Mutations at the interface of an antibody Fv with a DUF3052 domain-containing protein

The target was a DUF3052 domain-containing protein from Bacteroidota, or one domain of it: MQETIKKFKFKDKGIVLNAPDSLEDKFVELGFETSLHKEDKSKNTLVFINNQKEYLDFLTNSLERIEDDSVLWFGYPKGTSKIKTDINRDTIRTTGEEFGITTVTAVSINETWSALRFRPIDKVGKR

The starting Fv was: VH: EVQLVQSGAEVKKPGASVKVSCKASGYYFDAFDIHWVRQAPGQGLEWIGGIRINKDELFYRRKFQGRVTMTADTSTSTVYMELSSLRSEDTAVYYCARGFGRGFHFKYWGQGTLVTVSS VL: DVQVTQSPSSLSASVGDRVTITCRSSESLLDSKGRRSLSWYLHKPGKAPQLLIYEVSNRASGVPDRFSGSGSGTDFTLTISSLQPEDFATYYCQQSSSKSATFGQGTKVEIK

Backbone model:
Amino acid sequence: MQETIKKFKFKDKGIVLNAPDSLEDKFVELGFETSLHKEDKSKNTLVFINNQKEYLDFLTNSLERIEDDSVLWFGYPKGTSKIKTDINRDTIRTTGEEFGITTVTAVSINETWSALRFRPIDKVGKR
Amino acid sequence: EVQLVQSGAEVKKPGASVKVSCKASGYYFDAFDIHWVRQAPGQGLEWIGGIRINKDELFYRRKFQGRVTMTADTSTSTVYMELSSLRSEDTAVYYCARGFGRGFHFKYWGQGTLVTVSS
Amino acid sequence: DVQVTQSPSSLSASVGDRVTITCRSSESLLDSKGRRSLSWYLHKPGKAPQLLIYEVSNRASGVPDRFSGSGSGTDFTLTISSLQPEDFATYYCQQSSSKSATFGQGTKVEIK
């Protein structure tokens, strides 16, 4: 878990949202908080999403609590994981682009979960 | 596939009201805004307003404030725009359109509904 | 109210021409992220408008790369690098904020 967390390139204590029960305790043991603060924007964020509904709920209600161009990752089920879902790497990217963010890199969390890092569209592939 | 299907053409007399429906499919209905844009004959596009469904938030262009009402029915995934106190200059094609994320720009449009106001 | 003015009101061009349309707003409106929300649309009679460009320079998915947008402040430009037969249409710019939207009056691009 610690080696996997290094891949996220968090610069300080992170926030992990909606983690599976099996992973949440591991993140908490490593110093992660599990909820957003109302007054401060988050600079190091990992959000687990099981499906399109959860992803859209975050994008419409919580994305404003994320510091612009901070470290933002979405964890999602791998296609090989047997978790039934209506999202994948491509749909997560295209939905995120409607909200002004797009993918820059991917990391495997474990056999079940992958993560995609997002940045503002205007920060990716521009001069 | 995102689709917006509007109700059929309407003919109204001055002073009446019209209610145009816009049925959405192919996406999570309450996660996106629905807006209305019209085009009168020989004129450009004109934004009327929009509804942010999951927040029950309304955005009306000042020109239409007091004459327009937008509502949503999540059980049928349908938005309604009602325009009252109709005048001949309200003759136009009325489009519903889905917001792009939280933005007021529109990739997905209904087919349009012709509303004719004549005596 | 924000005023949005396009120039020219109409133009004649041939297939293969480079076409430039300008859009000027009376004030700069910002979206919820502090960015200028300026979009461009193509519109043909009997069809719904088609989004070409959003947030000044972002090409909508499925839009050919001959369409590009640029600008800053209150002055914005749509460029069609090589006009195609399907590009003869009326073009609209649209300035928006977190609460409102305003279309320009339109620019009709006609075959020469």

The site was largely helical, including target residues Q52 to N61 and E97 to F99. Heavy-chain Y28, A31 and F32 gathered around target L56, while heavy-chain R98, F100 and G101 in CDR-H3 engaged target E98. Residues are numbered sequentially along each chain, not by an antibody scheme. All interfaces were modelled, and effects on binding were predicted from them rather than measured. Each variant was made from, and compared with, the best design so far, termed the parent.

Heavy-chain A31Y replaced a CDR-H1 alanine that lay against target L56. The variant showed a gain in predicted affinity and became the parent. The tyrosine contacted target K53, L56 and D57 and hydrogen-bonded to K53 and D57, while heavy-chain Y28 lost contact with K53. A ring tipped with a hydroxyl probably suited this leucine flanked by charged residues.

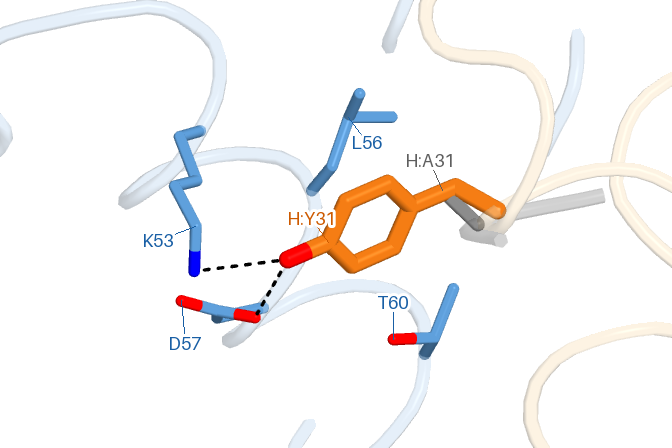
Heavy-chain A31Y, with the old side chain gray, the new one orange, and target K53, L56, D57 and T60 blue. Each close-up shows one of several predicted models, with close polar atoms joined by dashes; some don't hold up in repeat predictions, and the text doesn't count them.

Heavy-chain Y31A, N54S and G103R were combined with light-chain N58H. Apart from Y31, the old residues touched little: N54 grazed target T60, N58 grazed target I121 and K126, and G103 had no stable contact. According to the prediction, this variant bound far worse than the parent. It could not be placed reliably on the target. Losing the tyrosine probably contributed, although the starting Fv had formed an interface with alanine there.

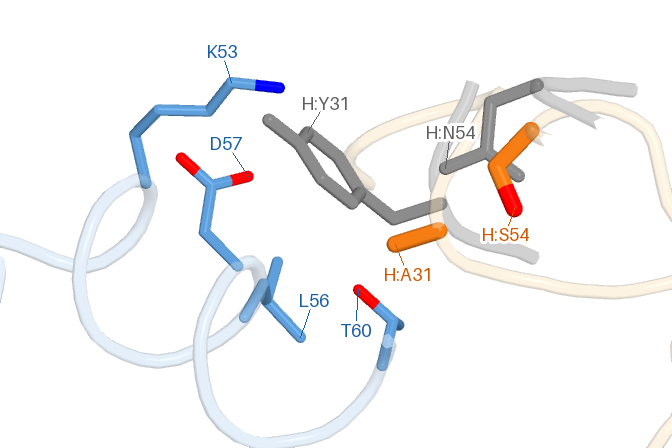
Heavy-chain Y31A and N54S with target K53, L56, D57 and T60.

Heavy-chain G101L was paired with light-chain N58F. The glycine backbone had hydrogen-bonded to target E98, and the asparagine had brushed target I121 and K126. The variant behaved in the model as a severely compromised binder. L101 met target F99, and F58 rested on I121 and K126, but hydrogen bonding from position 101 was reduced to the bond between backbones. Heavy-chain K55 also lost its bond to target N61, and heavy-chain R102 left target T60. The added bulk may have shifted the interface.

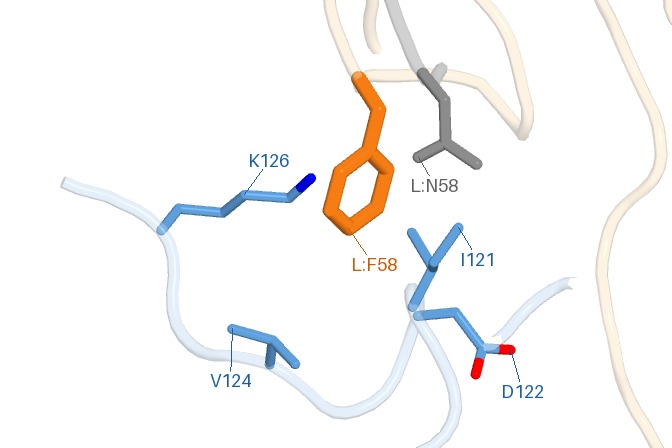
Light-chain N58F with target I121, D122, V124 and K126.

Heavy-chain Y28L and F100L exchanged two aromatic residues for leucine. Y28 had contacted target Q52 and L56 and hydrogen-bonded to target D86, and F100 had lain against target E98. The pair was predicted to benefit binding and was carried forward. L28 contacted target Q52, K53 and L56 without the D86 bond, and L100 stayed against E98. Smaller side chains may have fitted more easily, but this variant did not separate their effects.

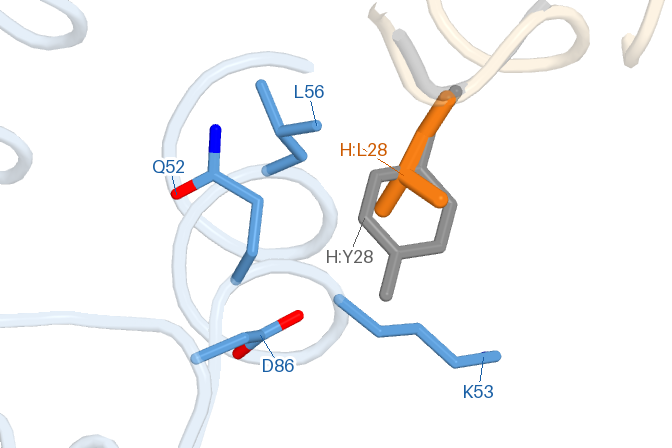
Heavy-chain Y28L with target Q52, K53, L56 and D86.

Heavy-chain K55T, R98H and L100R were made with light-chain S61W. K55 had hydrogen-bonded to target N61, R98 had formed a salt bridge with target E98, L100 had rested on that glutamate, and S61 had grazed target R127. The result was a large loss of predicted affinity. No dependable binding mode emerged, plausibly because the hydrogen bond and the salt bridge were disturbed together.

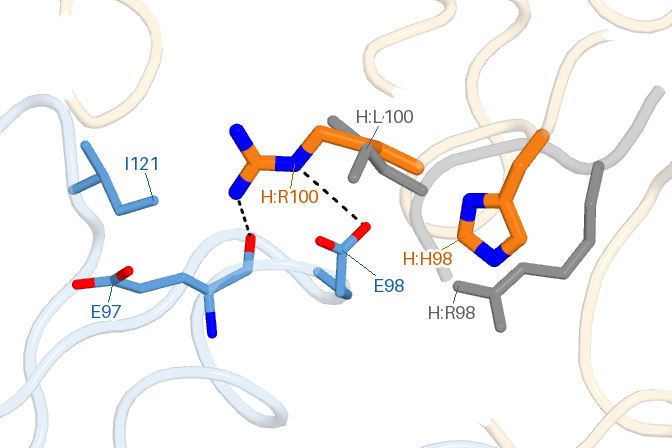
Heavy-chain L100R and R98H with target E97, E98 and I121.

Heavy-chain Y31I and G99I replaced the tyrosine bonded to target K53 and D57 and a glycine at the edge of target E98. The variant was predicted to bind much more weakly than the parent. I31 only skimmed target D57 and T60, and I99 made no lasting contact. Heavy-chain R102 moved from target T60 to F99, and light-chain Y54 bonded to the backbone of target E97. These new contacts apparently did not offset the losses.

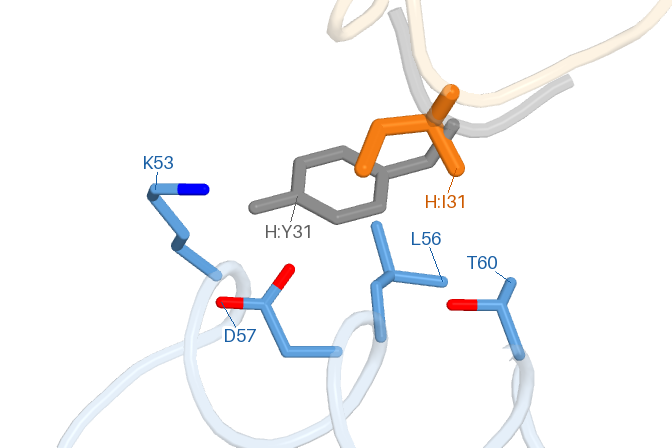
Heavy-chain Y31I with target K53, L56, D57 and T60.

Heavy-chain L28V, R98S and Y108R were joined by light-chain N58T. L28 had contacted target Q52, K53 and L56, R98 had paired with target E98, Y108 had brushed E98, and N58 had no stable contact in this parent. The variant was modelled as a far poorer binder. Its position on the target was uncertain, and removal of the salt bridge was one likely cause.

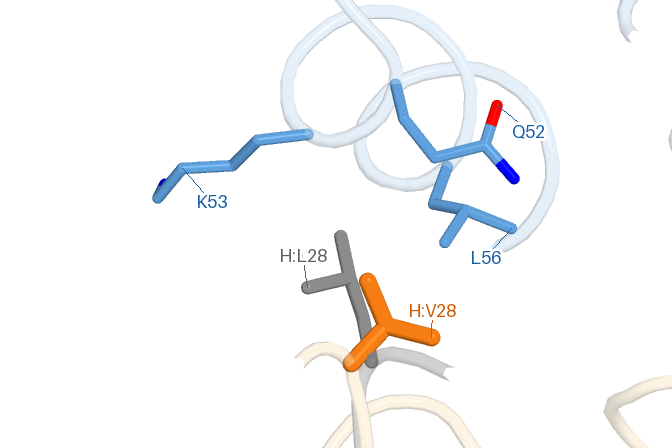
Heavy-chain L28V, superimposed on the parent's pose, with target Q52, K53 and L56.

Heavy-chain L28F and Y31L altered two residues covering target K53 and L56. They came with light-chain Y54G, at a framework residue that grazed target E97 and I121, and light-chain S61N, near target R127. The set was expected to be strongly detrimental to binding. No reliable complex was obtained. Leucine could not have supplied the hydrogen bonds of Y31, which may account for part of the loss.

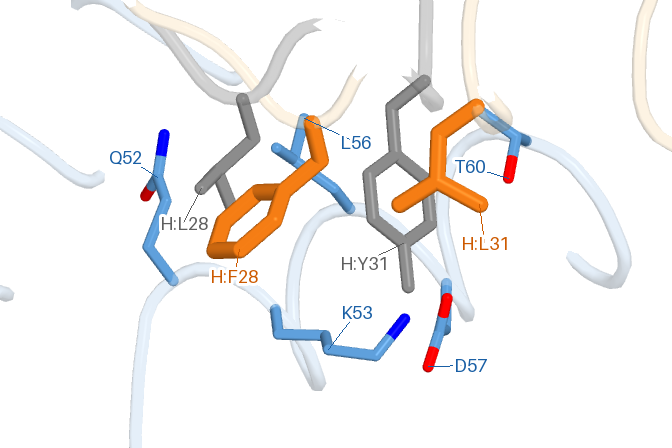
Heavy-chain Y31L and L28F with target Q52, K53, L56, D57 and T60.

Heavy-chain Y31A removed the ring lying across target K53, L56 and D57, while light-chain S97D changed a CDR-L3 serine without a stable contact. Predicted affinity fell steeply. The binding geometry was unresolved, consistent with a role for the tyrosine, although the added negative charge could also have mattered.

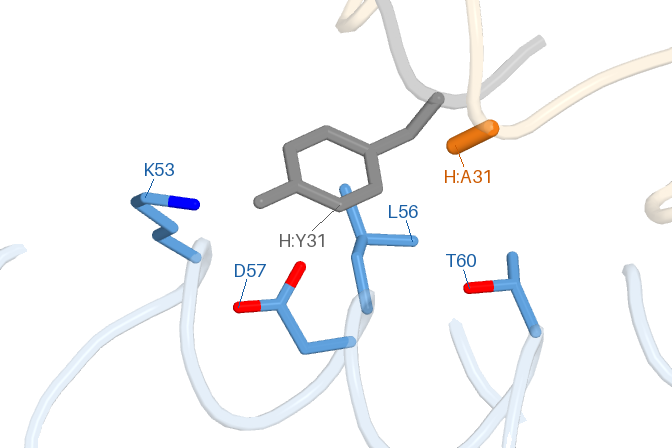
Heavy-chain Y31A with target K53, L56, D57 and T60.

Heavy-chain L28Y, Y31F, G99A and L100F changed two residues against the target helix bearing L56 and two beside target E98. By prediction, the variant bound worse than the parent. Y28 regained its bond to target D86, and A99 and F100 made the same contacts as their predecessors. F31 lay against target L56, D57 and T60 without hydrogen bonds. The loss was milder than in variants that removed this ring, suggesting that both ring and hydroxyl contributed, though neither was isolated.

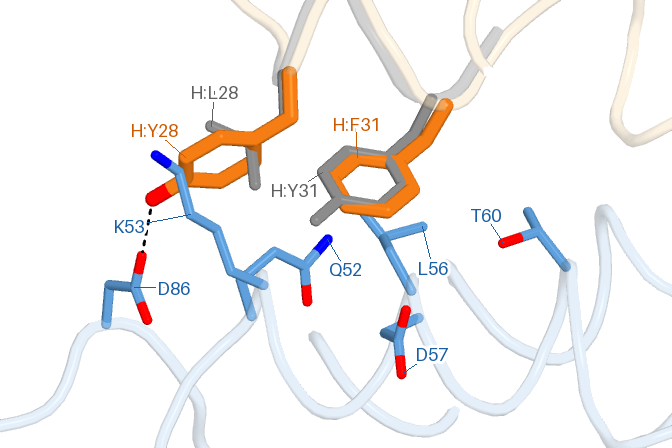
Heavy-chain Y31F and L28Y with target Q52, K53, L56, D57, T60 and D86.

Heavy-chain L28Y, at the leucine touching target Q52, K53 and L56, was combined with light-chain R36N, at an arginine with no stable contact. In the model, the variant behaved much like the parent, which was retained. Y28 kept those contacts and bonded to target D86, while heavy-chain Y31 left target K53 and reached T60. Light-chain R35 gained salt bridges with target D68 and D122. These changes may have cancelled out, or each may have mattered little.

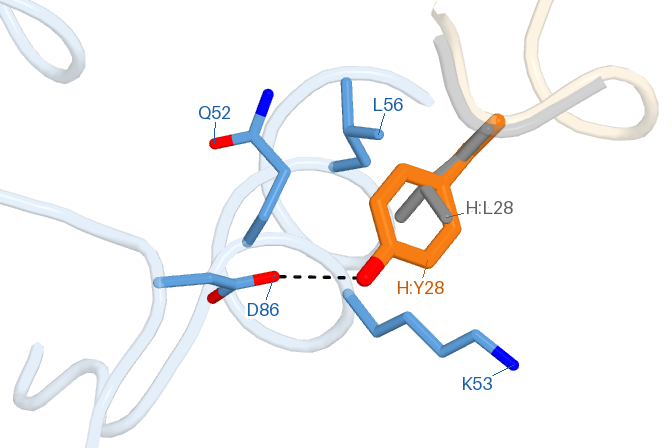
Heavy-chain L28Y with target Q52, K53, L56 and D86.

Heavy-chain Y31L and F32M were made with light-chain Y54A and N58S. Y31 had bonded to target K53 and D57, F32 had bridged target L56 and F99, Y54 had grazed target E97 and I121, and N58 had no regular partner. The combination was predicted to be highly detrimental to binding. The Fv found no well-defined position, perhaps because both rings over target L56 were gone.

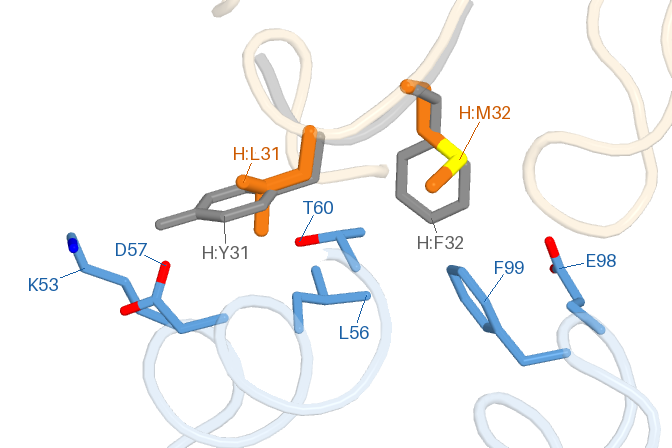
Heavy-chain Y31L and F32M, superimposed on the parent's pose, with target K53, L56, D57, T60, E98 and F99.

Heavy-chain Y31A, E57K and L100F were combined with light-chain S96A. Y31 had covered target K53, L56 and D57, L100 had touched target E98, and the other two had no stable contacts. A large loss of predicted affinity followed. The complex could not be modelled with confidence, as with the earlier Y31A variants, making that shared mutation a likely contributor.

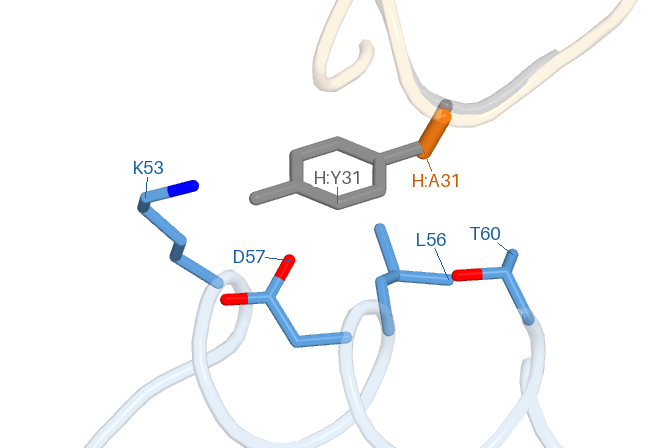
Heavy-chain Y31A beside target K53, L56, D57 and T60.

Light-chain R36N alone changed the CDR-L1 arginine that lacked a stable contact. The variant was predicted to bind about as well as the parent and was not kept. N36 likewise had no partner, but light-chain R35 again formed salt bridges with target D68 and D122, which apparently added little. Since the outcome was similar with or without heavy-chain L28Y, the earlier gain may have owed more to heavy-chain F100L than to Y28L.

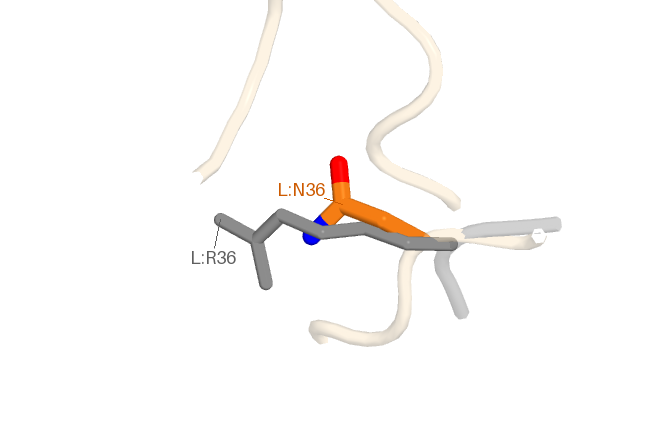
Light-chain R36N, with no target residue near enough to be drawn.

Heavy-chain D30P, N54D and K107A were introduced with light-chain S100T, all at residues without stable target contacts in the parent. The variant behaved in the model as an improved binder and became the parent. Of the new residues, only D54 reached the target, grazing T60. Heavy-chain Y31 gained contact with target T60 and lost its hydrogen bond to target K53. These contacts did not explain the gain, though proline may have stiffened CDR-H1 beside the tyrosine.

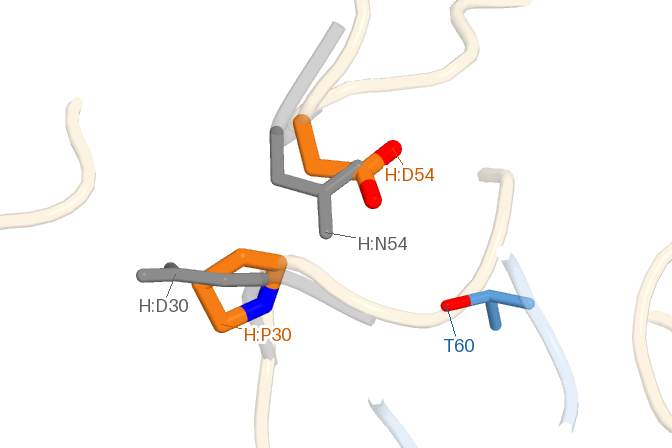
Heavy-chain N54D and D30P with target T60.

Light-chain L30V shortened a CDR-L1 leucine that made no lasting target contact. The mutation was predicted to be roughly neutral for binding and was not carried forward. The valine also lacked a partner, presumably explaining the absence of an effect.

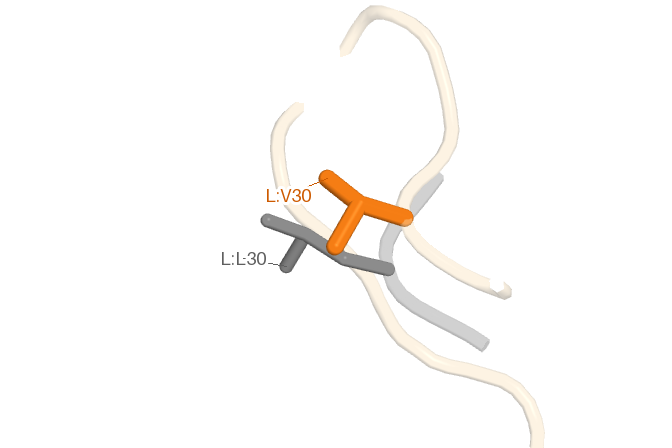
Light-chain L30V, with no target residue within drawing range.

The best design carried heavy-chain Y28L, D30P, A31Y, N54D, F100L and K107A with light-chain S100T, and was predicted to bind far better than the starting Fv, through a confidently modelled interface: VH: EVQLVQSGAEVKKPGASVKVSCKASGYLFPYFDIHWVRQAPGQGLEWIGGIRIDKDELFYRRKFQGRVTMTADTSTSTVYMELSSLRSEDTAVYYCARGLGRGFHFAYWGQGTLVTVSS VL: DVQVTQSPSSLSASVGDRVTITCRSSESLLDSKGRRSLSWYLHKPGKAPQLLIYEVSNRASGVPDRFSGSGSGTDFTLTISSLQPEDFATYYCQQSSSKTATFGQGTKVEIK

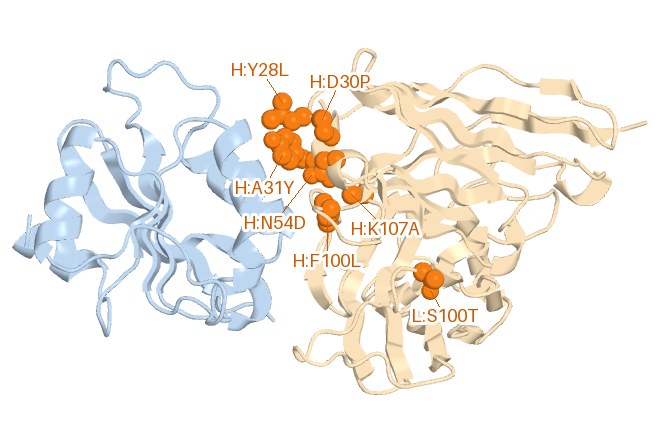
The final complex, with the target pale blue, the Fv pale orange, and side chains that differ from the start as orange spheres.

Overall, the predictions favored an interface carried by the heavy chain. In CDR-H1 they favored tyrosine at 31, covering target L56 and hydrogen-bonding to target D57, whereas its bond to target K53 appeared dispensable. Heavy-chain F32 supplied a ring between target L56 and F99, and position 28 accepted leucine or tyrosine. Around target E98, the favored heavy-chain arrangement was arginine at 98 for the salt bridge, leucine at 100 for packing, and glycine at 101 for backbone hydrogen bonds. Heavy-chain K55 and R102 offered long polar side chains that reached target N61 and T60, respectively.

The predictions disfavored replacing heavy-chain Y31, F32 or R98 and enlarging heavy-chain G99 or G101, although all these changes were tested alongside others. Extra light-chain salt bridges brought no predicted gain, so preserving the contacts around target L56 and E98 appeared more valuable than adding new ones at the rim.